Substitutions in a nanobody against a Dorylaimia PDZ domain-containing protein

Target sequence: MSTTETVTVRMSRSDPSTIWGFRLHGGKEFSTPLVISKVTERSLSERAGLKEGDQVVSISGRSAASMFHKEAQEAIFACGDNVELVVQRY

Starting nanobody sequence: QVQLVESGGGLVQAGGSLRLSCAASGRTSDIVLVGWFRQAPGKEREFVAVVLLLFGNTDYAHSVKGRFTISRDNAKNTVYLQMNSLKPEDTAVYYCAVNEIGGEIGKFGYWGQGTQVTVSS

The two are predicted to dock like this:
């Protein structure tokens, strides 16, 4: 039996020039799950508790299960200055 | 890599119009978002407009809403900024920039060299 944890990561920024501090890998066009591939040290994402290897389940309430990579990037941008990621973590 | 070249800047009187172009080359299939930014002397660079290429959504800085329109020609890998009802406070160097697949989320990773827009009163 594998163990997974569902974590809700909420991040806010003061203006759009501030980076979130993470990268994605995968998505539907690559036939792999959307996964956090990097979290930048001392970033908003690190402080909010995002971790490398987290599988993205939703982006601000929108299911990520069958998103294209580009679709996920656009969805995060469309969230503006307040992003909620729900992830599964091993 | 992605290379970006802006064009279409120049001198124009207040109330006039200009159309800027941002031509992309290189790994253009990796481009997710294209944005326009501007920087006036002695000021910080500010966001102007963005287009999200997958679904075509756009957004604008409040100061340019209703006057500027961002659009694209996917066949030419070119994004445009139509600037109408120009004001002296629109004077700046205008840059286009892209956020690409594999880059940091929400960070514009590739930038053009800029094109000067000068609006005389």
């Amino acid at each position: 039996m594998s163990t997974t944890e569902t974590v809700t990561v909420r991040m806010s920024r003061s203006d759009p020039s501030t980076i979130w501090g993470f990268r994605l890998h995968g998505g539907k066009e690559f036939s792999t799950p959307l996964v956090i591939s990097k979290v930048t040290e001392r970033s908003l994402s690190e402080r909010a508790g995002l971790k490398e290897g987290d599988q993205v389940v939703s982006i601000s309430g929108r299911s990520a299960a069958s998103m294209f990579h580009k679709e996920a990037q656009e969805a995060i941008f469309a969230c503006g200055d307040n992003v909620e990621l729900v992830v599964q973590r091993y | 890599q992605v290379q970006l070249v802006e064009s279409g800047g120049g001198l124009v009187q207040a109330g006039g119009s200009l159309r800027l172009s941002c031509a992309a080359s290189g790994r253009t299939s990796d481009i997710v978002l294209v944005g326009w930014f501007r920087q006036a002397p002695g000021k910080e660079r500010e966001f102007v407009a963005v287009v999200l290429l997958l679904f075509g959504n756009t957004d604008y800085a409040h100061s340019v809403k209703g006057r500027f329109t961002i659009s694209r020609d996917n066949a030419k890998n070119t994004v445009y900024l139509q600037m109408n009802s120009l004001k002296p406070e629109d004077t700046a160097v205008y840059y286009c920039a892209v956020n690409e697949i594999g880059g940091e989320i929400g960070k514009f990773g590739y930038w053009g060299q800029g094109t000067q827009v000068t609006v005389s009163s």

The site spans a target helix carrying H69, K70, E71, Q73, E74, I76 and F77, a strand formed by F22 to L24, and nearby loops. The nanobody's CDR1 and CDR2 face the helix, while CDR3 reaches both helix and strand. Numbering is sequential along each chain, not by an antibody scheme. All structures and binding outcomes here are computed, not measured.

The first mutant, V32->F + E100->K, seems to strongly disfavor complex formation in the prediction, relative to the starting design. Binder V32 in CDR1 rests against target K70 and Q73, and the backbone of E100 in CDR3 hydrogen-bonds to Q73. The mutant has no reliable placement, so neither the added bulk nor the charge reversal can be singled out.

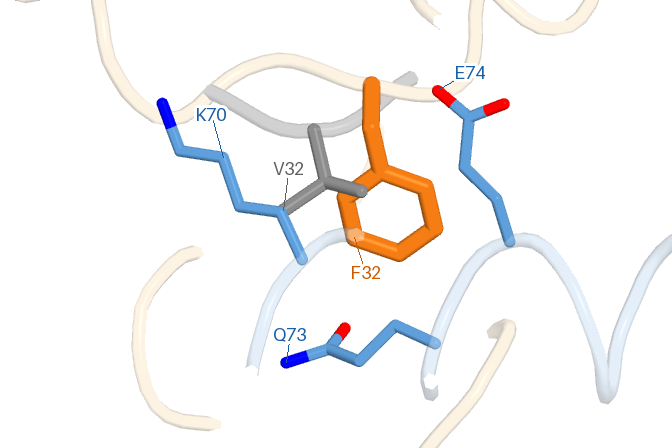
V32->F near target K70, Q73 and E74, with the old side chain gray, the new one orange and target residues blue. Only one of the repeated predictions is pictured each time, with dashes for its possible hydrogen bonds; only those that persist from model to model count as bonds in the text.

Predicted binding verdict, L52->A + I101->V: improved. Both smaller side chains keep their partners, target E74 and F77 for A52 in CDR2, and H69 and K70 for V101 in CDR3. Binder L54 and F55 gain side-chain contact with E74, and framework F47 reaches target P16. Less bulk may let the nanobody settle closer. Both substitutions are carried forward.

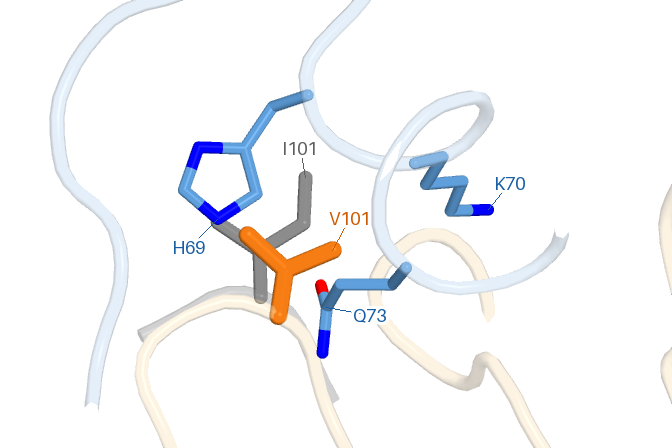
I101->V near target H69, K70 and Q73.

Introduced into the binder, A52->K gives a predicted affinity that is severely compromised. Alanine fits against target E74 and F77, whereas the lysine mutant cannot be placed with confidence. Despite the nearby acid, a long, charged side chain probably suits this spot poorly. A52 stays.

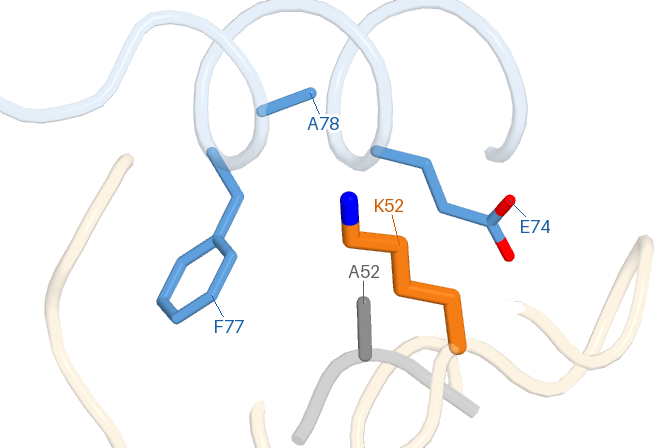
A52->K near target E74, F77 and A78.

Relative to the best design so far, L54->N + I105->L is predicted to favor complex formation. In CDR2, N54 keeps contact with target E74 but gives up K70 and E71. In CDR3, L105 retains isoleucine's backbone pairing with F22 and its contacts with F22, L24, Q73 and I76. It adds both a backbone hydrogen bond and side-chain contact with W20. Both substitutions are kept.

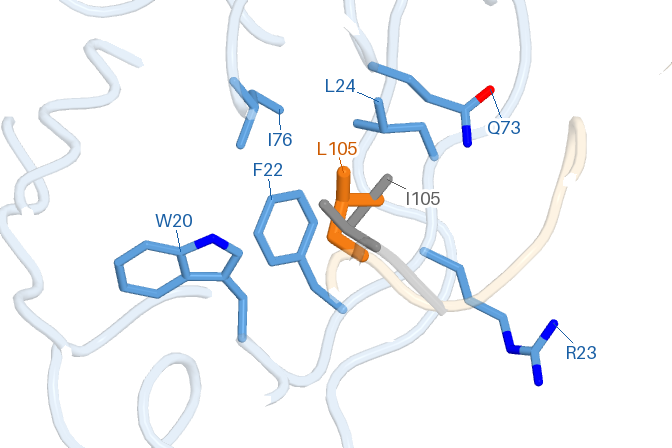
I105->L among target W20, F22, R23, L24, Q73 and I76.

Modelled binding verdict, D30->E + G56->Y: about steady. Binder position 30 goes from grazing target K70 to having no lasting partner. In CDR2, Y56 replaces a marginal glycine contact with hydrogen bonds to R62 and E74 and packing that extends to A75 and A78, while binder N57 leaves F77. The extra contacts bring no net gain, and neither substitution is kept.

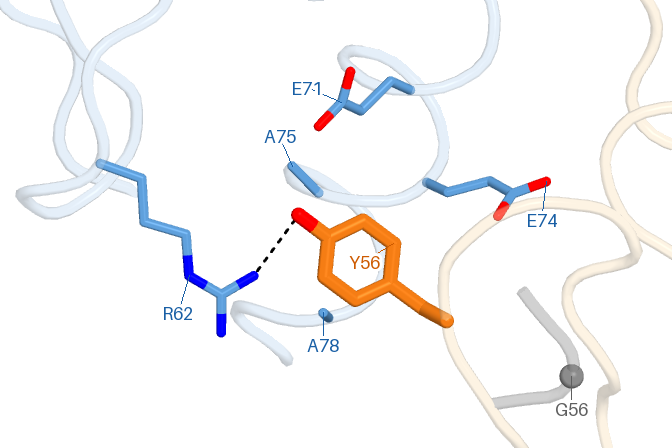
G56->Y near target R62, E74, A75 and A78, with the old binder laid onto the new pose.

With G102->S + G106->F in CDR3, computed affinity is badly compromised. The G102 backbone hydrogen-bonds to target R23 and H69, but serine only brushes R23. F106 reaches R13, W20 and F77, where glycine merely skims the target loop. Binder N99 and E100 lose their hydrogen bonds to Q73 as V101 gains one, suggesting that CDR3 shifts. Both glycines stay.

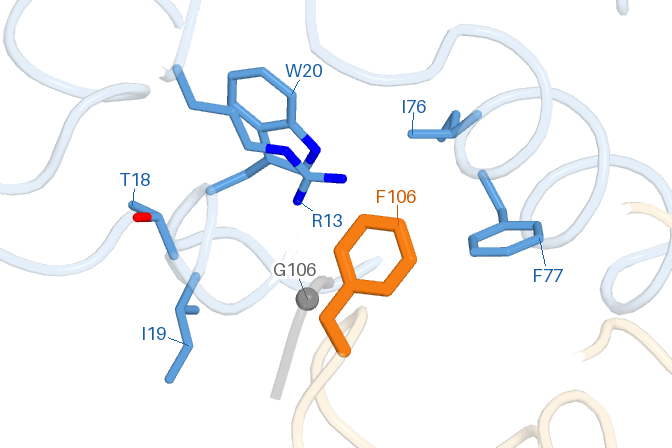
G106->F near target R13, W20 and F77.

Against the best design so far, L53->S seems to leave predicted complex formation essentially unaffected. Leucine at this CDR2 position hardly meets target E74, and serine is similarly distant from K70 and E74. The side chain probably contributes little here. L53 stays.

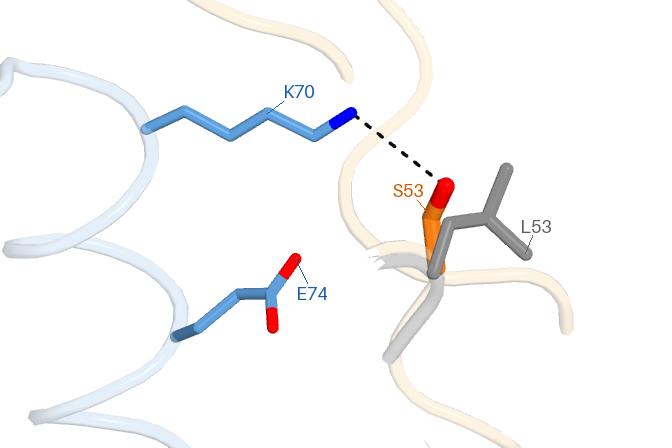
L53->S near target K70 and E74.

Predicted binding verdict, G102->T: greatly worsened. Threonine keeps the backbone bond to target R23 but loses the one to H69. Again, binder N99 and E100 release Q73 while V101 bonds to it. This substitution alone is enough for the loss, perhaps because a side chain branching next to the backbone distorts the loop.

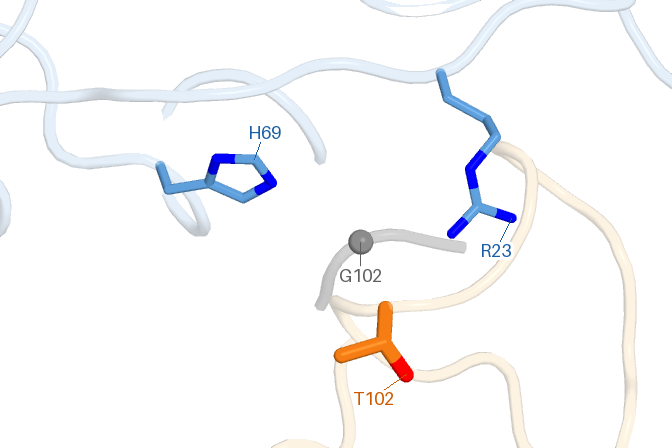
G102->T near target R23 and H69.

Introducing A52->L + V101->T sharply reduces expected affinity. A52 lies against target E74 and F77, and V101 against H69 and K70, but the mutant has no dependable binding position. The starting design accommodates L52, which casts suspicion on the polar threonine, although the pair leaves the cause open.

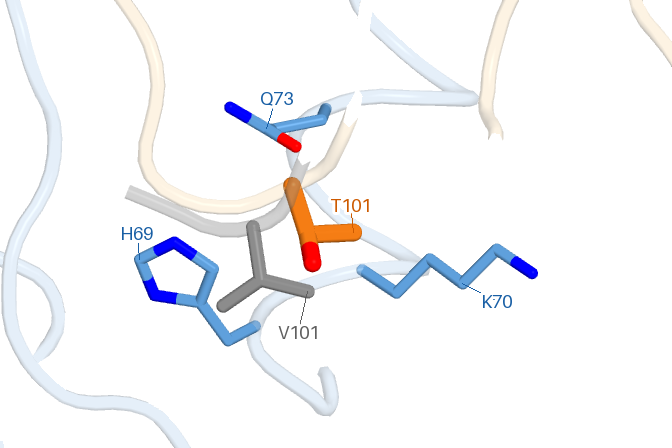
V101->T near target H69, K70 and Q73.

Relative to the best design so far, L33->I + G102->Q is predicted to disfavor complex formation. I33 in CDR1 still meets target F77. Q102 keeps both of glycine's backbone bonds and also leans on H69. However, binder D59 leaves F77 and N99 loses its bond to Q73, so the cost may lie in these neighboring contacts. Neither substitution is kept.

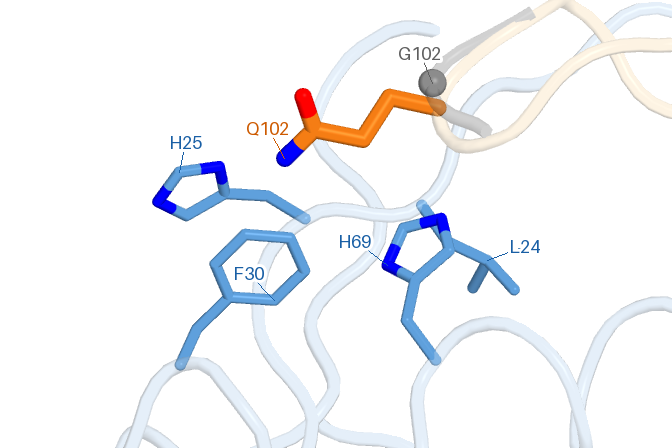
G102->Q near target L24, H25, F30 and H69.

Computed binding verdict, N54->L: improved. The restored leucine keeps asparagine's contacts with target E74 and recovers E71, and the backbone of binder L53 bonds to E74 again. Leucine probably covers the nonpolar stems of these glutamates better. The reversion is kept, and it shows that the earlier paired gain comes from I105->L.

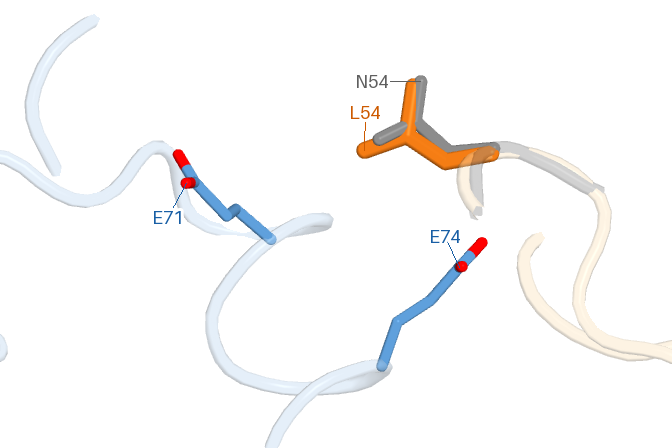
N54->L near target E71 and E74.

Introduced into the binder, V50->I gives a modelled affinity that is improved. Valine at this CDR2 position touches target F77, while isoleucine, one carbon larger, reaches P16 as well. It plausibly fills a nonpolar gap between the two rings. I50 is carried forward.

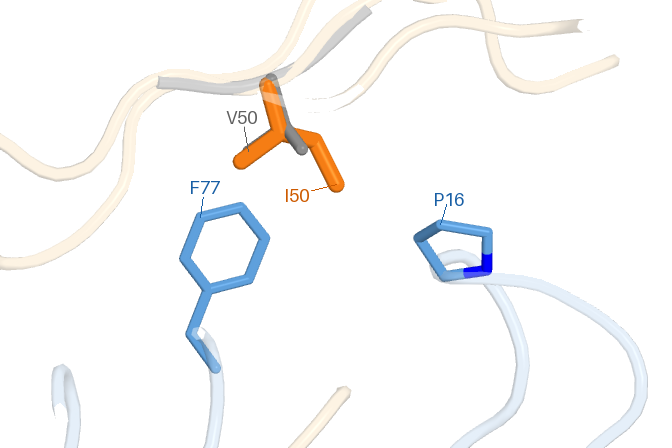
V50->I near target P16 and F77.

Compared with the best design so far, L33->V + L53->I is expected to strongly disfavor complex formation. V33 still touches target F77, and I53 keeps the backbone bond to E74. Yet binder I50, A52 and N57 all lose F77, and only N99 gains it. Thinner packing around that ring may explain the drop.

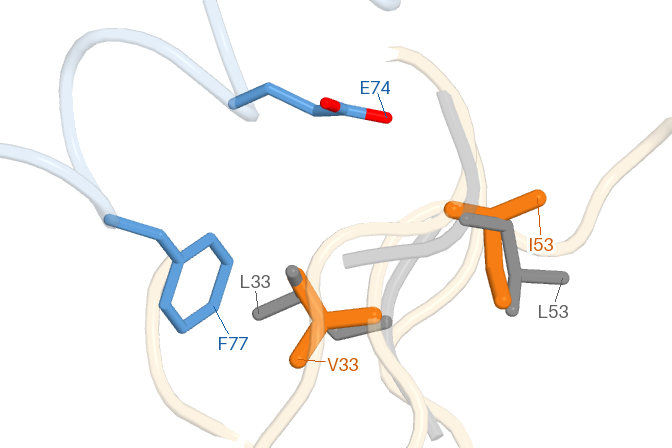
L33->V + L53->I near target E74 and F77.

Predicted binding verdict, L54->G + G106->H: much worsened. Glycine at 54 keeps the backbone bond to target E74 but has no side chain to cover E71 and E74. H106 hydrogen-bonds to R13 and W20 and meets F77, while binder E104 loses I19 and R23. As with F106, new ring contacts accompany losses elsewhere in CDR3. The pair is dropped.

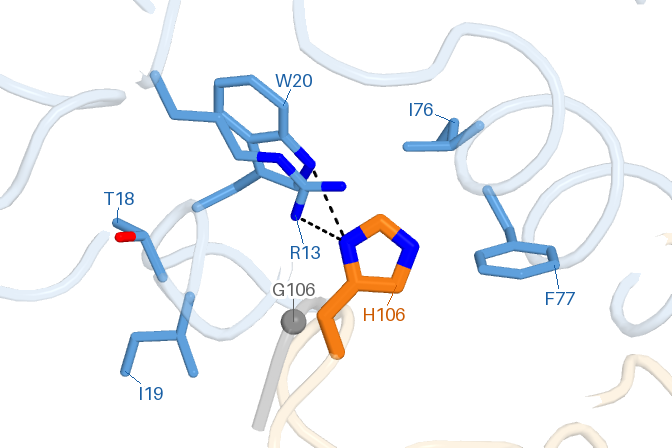
G106->H near target R13, W20 and F77.

With D30->W + L33->R in CDR1, computed affinity is heavily compromised. Binder W30 finds target F30, where aspartate only grazes K70. R33 still meets F77, but binder I50 and A52 lose that ring and F47 loses P16, although L105 gains F77. A charge in this nonpolar cluster is a plausible cause, but it is not tested alone.

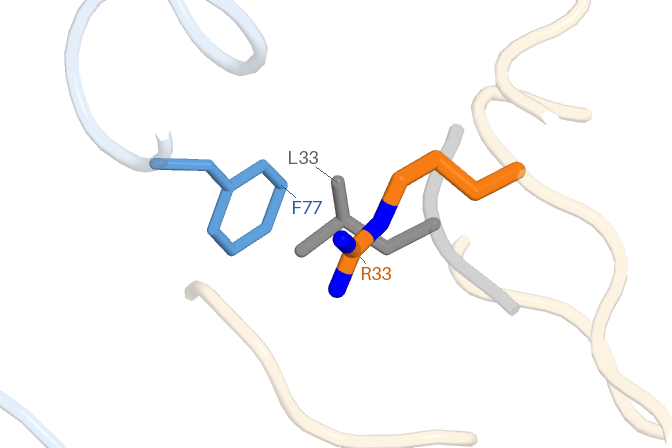
L33->R near target F77.

Relative to the best design so far, G56->R + G102->R seems to greatly disfavor predicted complex formation. R56, like glycine, scarcely reaches target E74. R102 loses both backbone bonds and only skims R23, and binder N99 and E100 again give up Q73. Binder D59 also comes close to target D81, a potentially repulsive pairing. Neither arginine is kept.

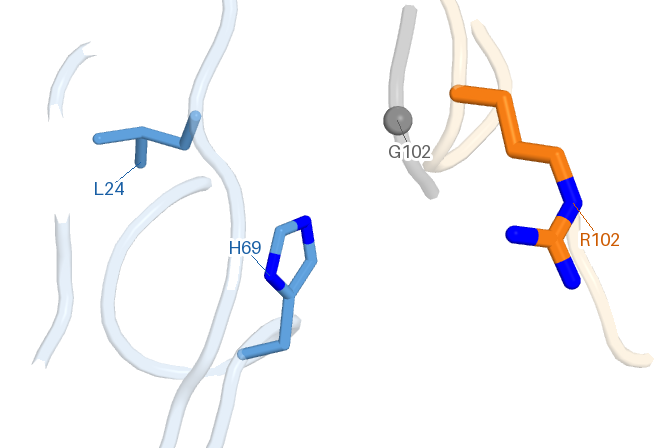
G102->R near target L24 and H69.

Modelled binding verdict, N99->Q + G102->Q: improved. Q102 keeps the backbone bond to target R23, though not to H69, and the backbone bond to Q73 passes from binder E100 to V101. Q99 holds its hydrogen bond to Q73, which N99 loses in every other mutant at 102. The longer amide may reach across a shifted loop, but neither substitution is isolated. Both are kept.

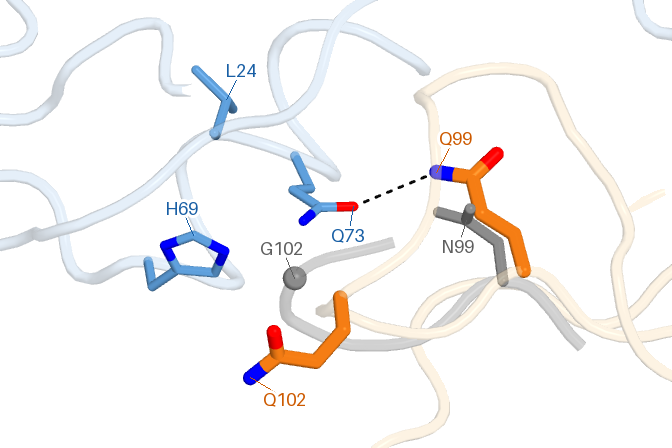
N99->Q + G102->Q near target L24, H69 and Q73.

The best design overall carries V50->I + L52->A + N99->Q + I101->V + G102->Q + I105->L. It is predicted to bind far better than the start, with a confidently modelled interface.

Final nanobody sequence: QVQLVESGGGLVQAGGSLRLSCAASGRTSDIVLVGWFRQAPGKEREFVAIVALLFGNTDYAHSVKGRFTISRDNAKNTVYLQMNSLKPEDTAVYYCAVQEVQGELGKFGYWGQGTQVTVSS

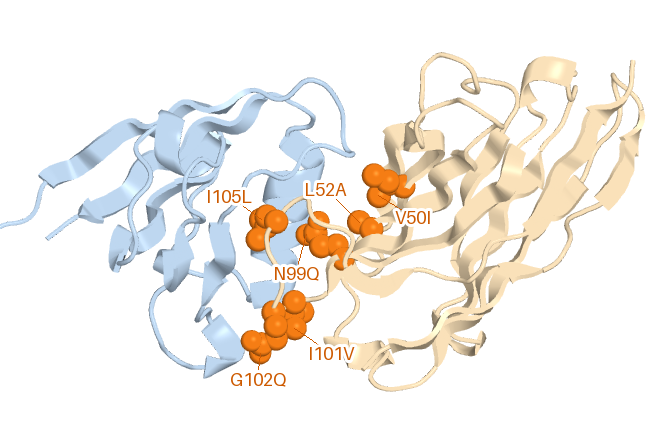
The final complex, with the target pale blue, the binder pale orange and side chains that differ from the start as orange spheres.

For this target, the predictions favor leucine at binder 105, pairing with the W20 and F22 backbone and filling the groove between strand and helix. They favor a nonpolar cluster around target F77, with leucine at 33, isoleucine at 50 and a small alanine at 52. Along the helix, leucine at 54 covers E71 and E74, valine at 101 meets H69 and K70, and an amide at 99 hydrogen-bonds to Q73. Glutamine at 102 is favored only in the design that also has Q99. Positions 53 and 56 offer no predicted gain in these mutants.

The clearest things to avoid are lysine at 52 and threonine at 102. Replacing L33 or putting a ring at 106 also looks unfavorable, though only in paired substitutions. New contacts count for little in these predictions when the packing around F77 or the CDR3 hydrogen bonds to Q73 are lost.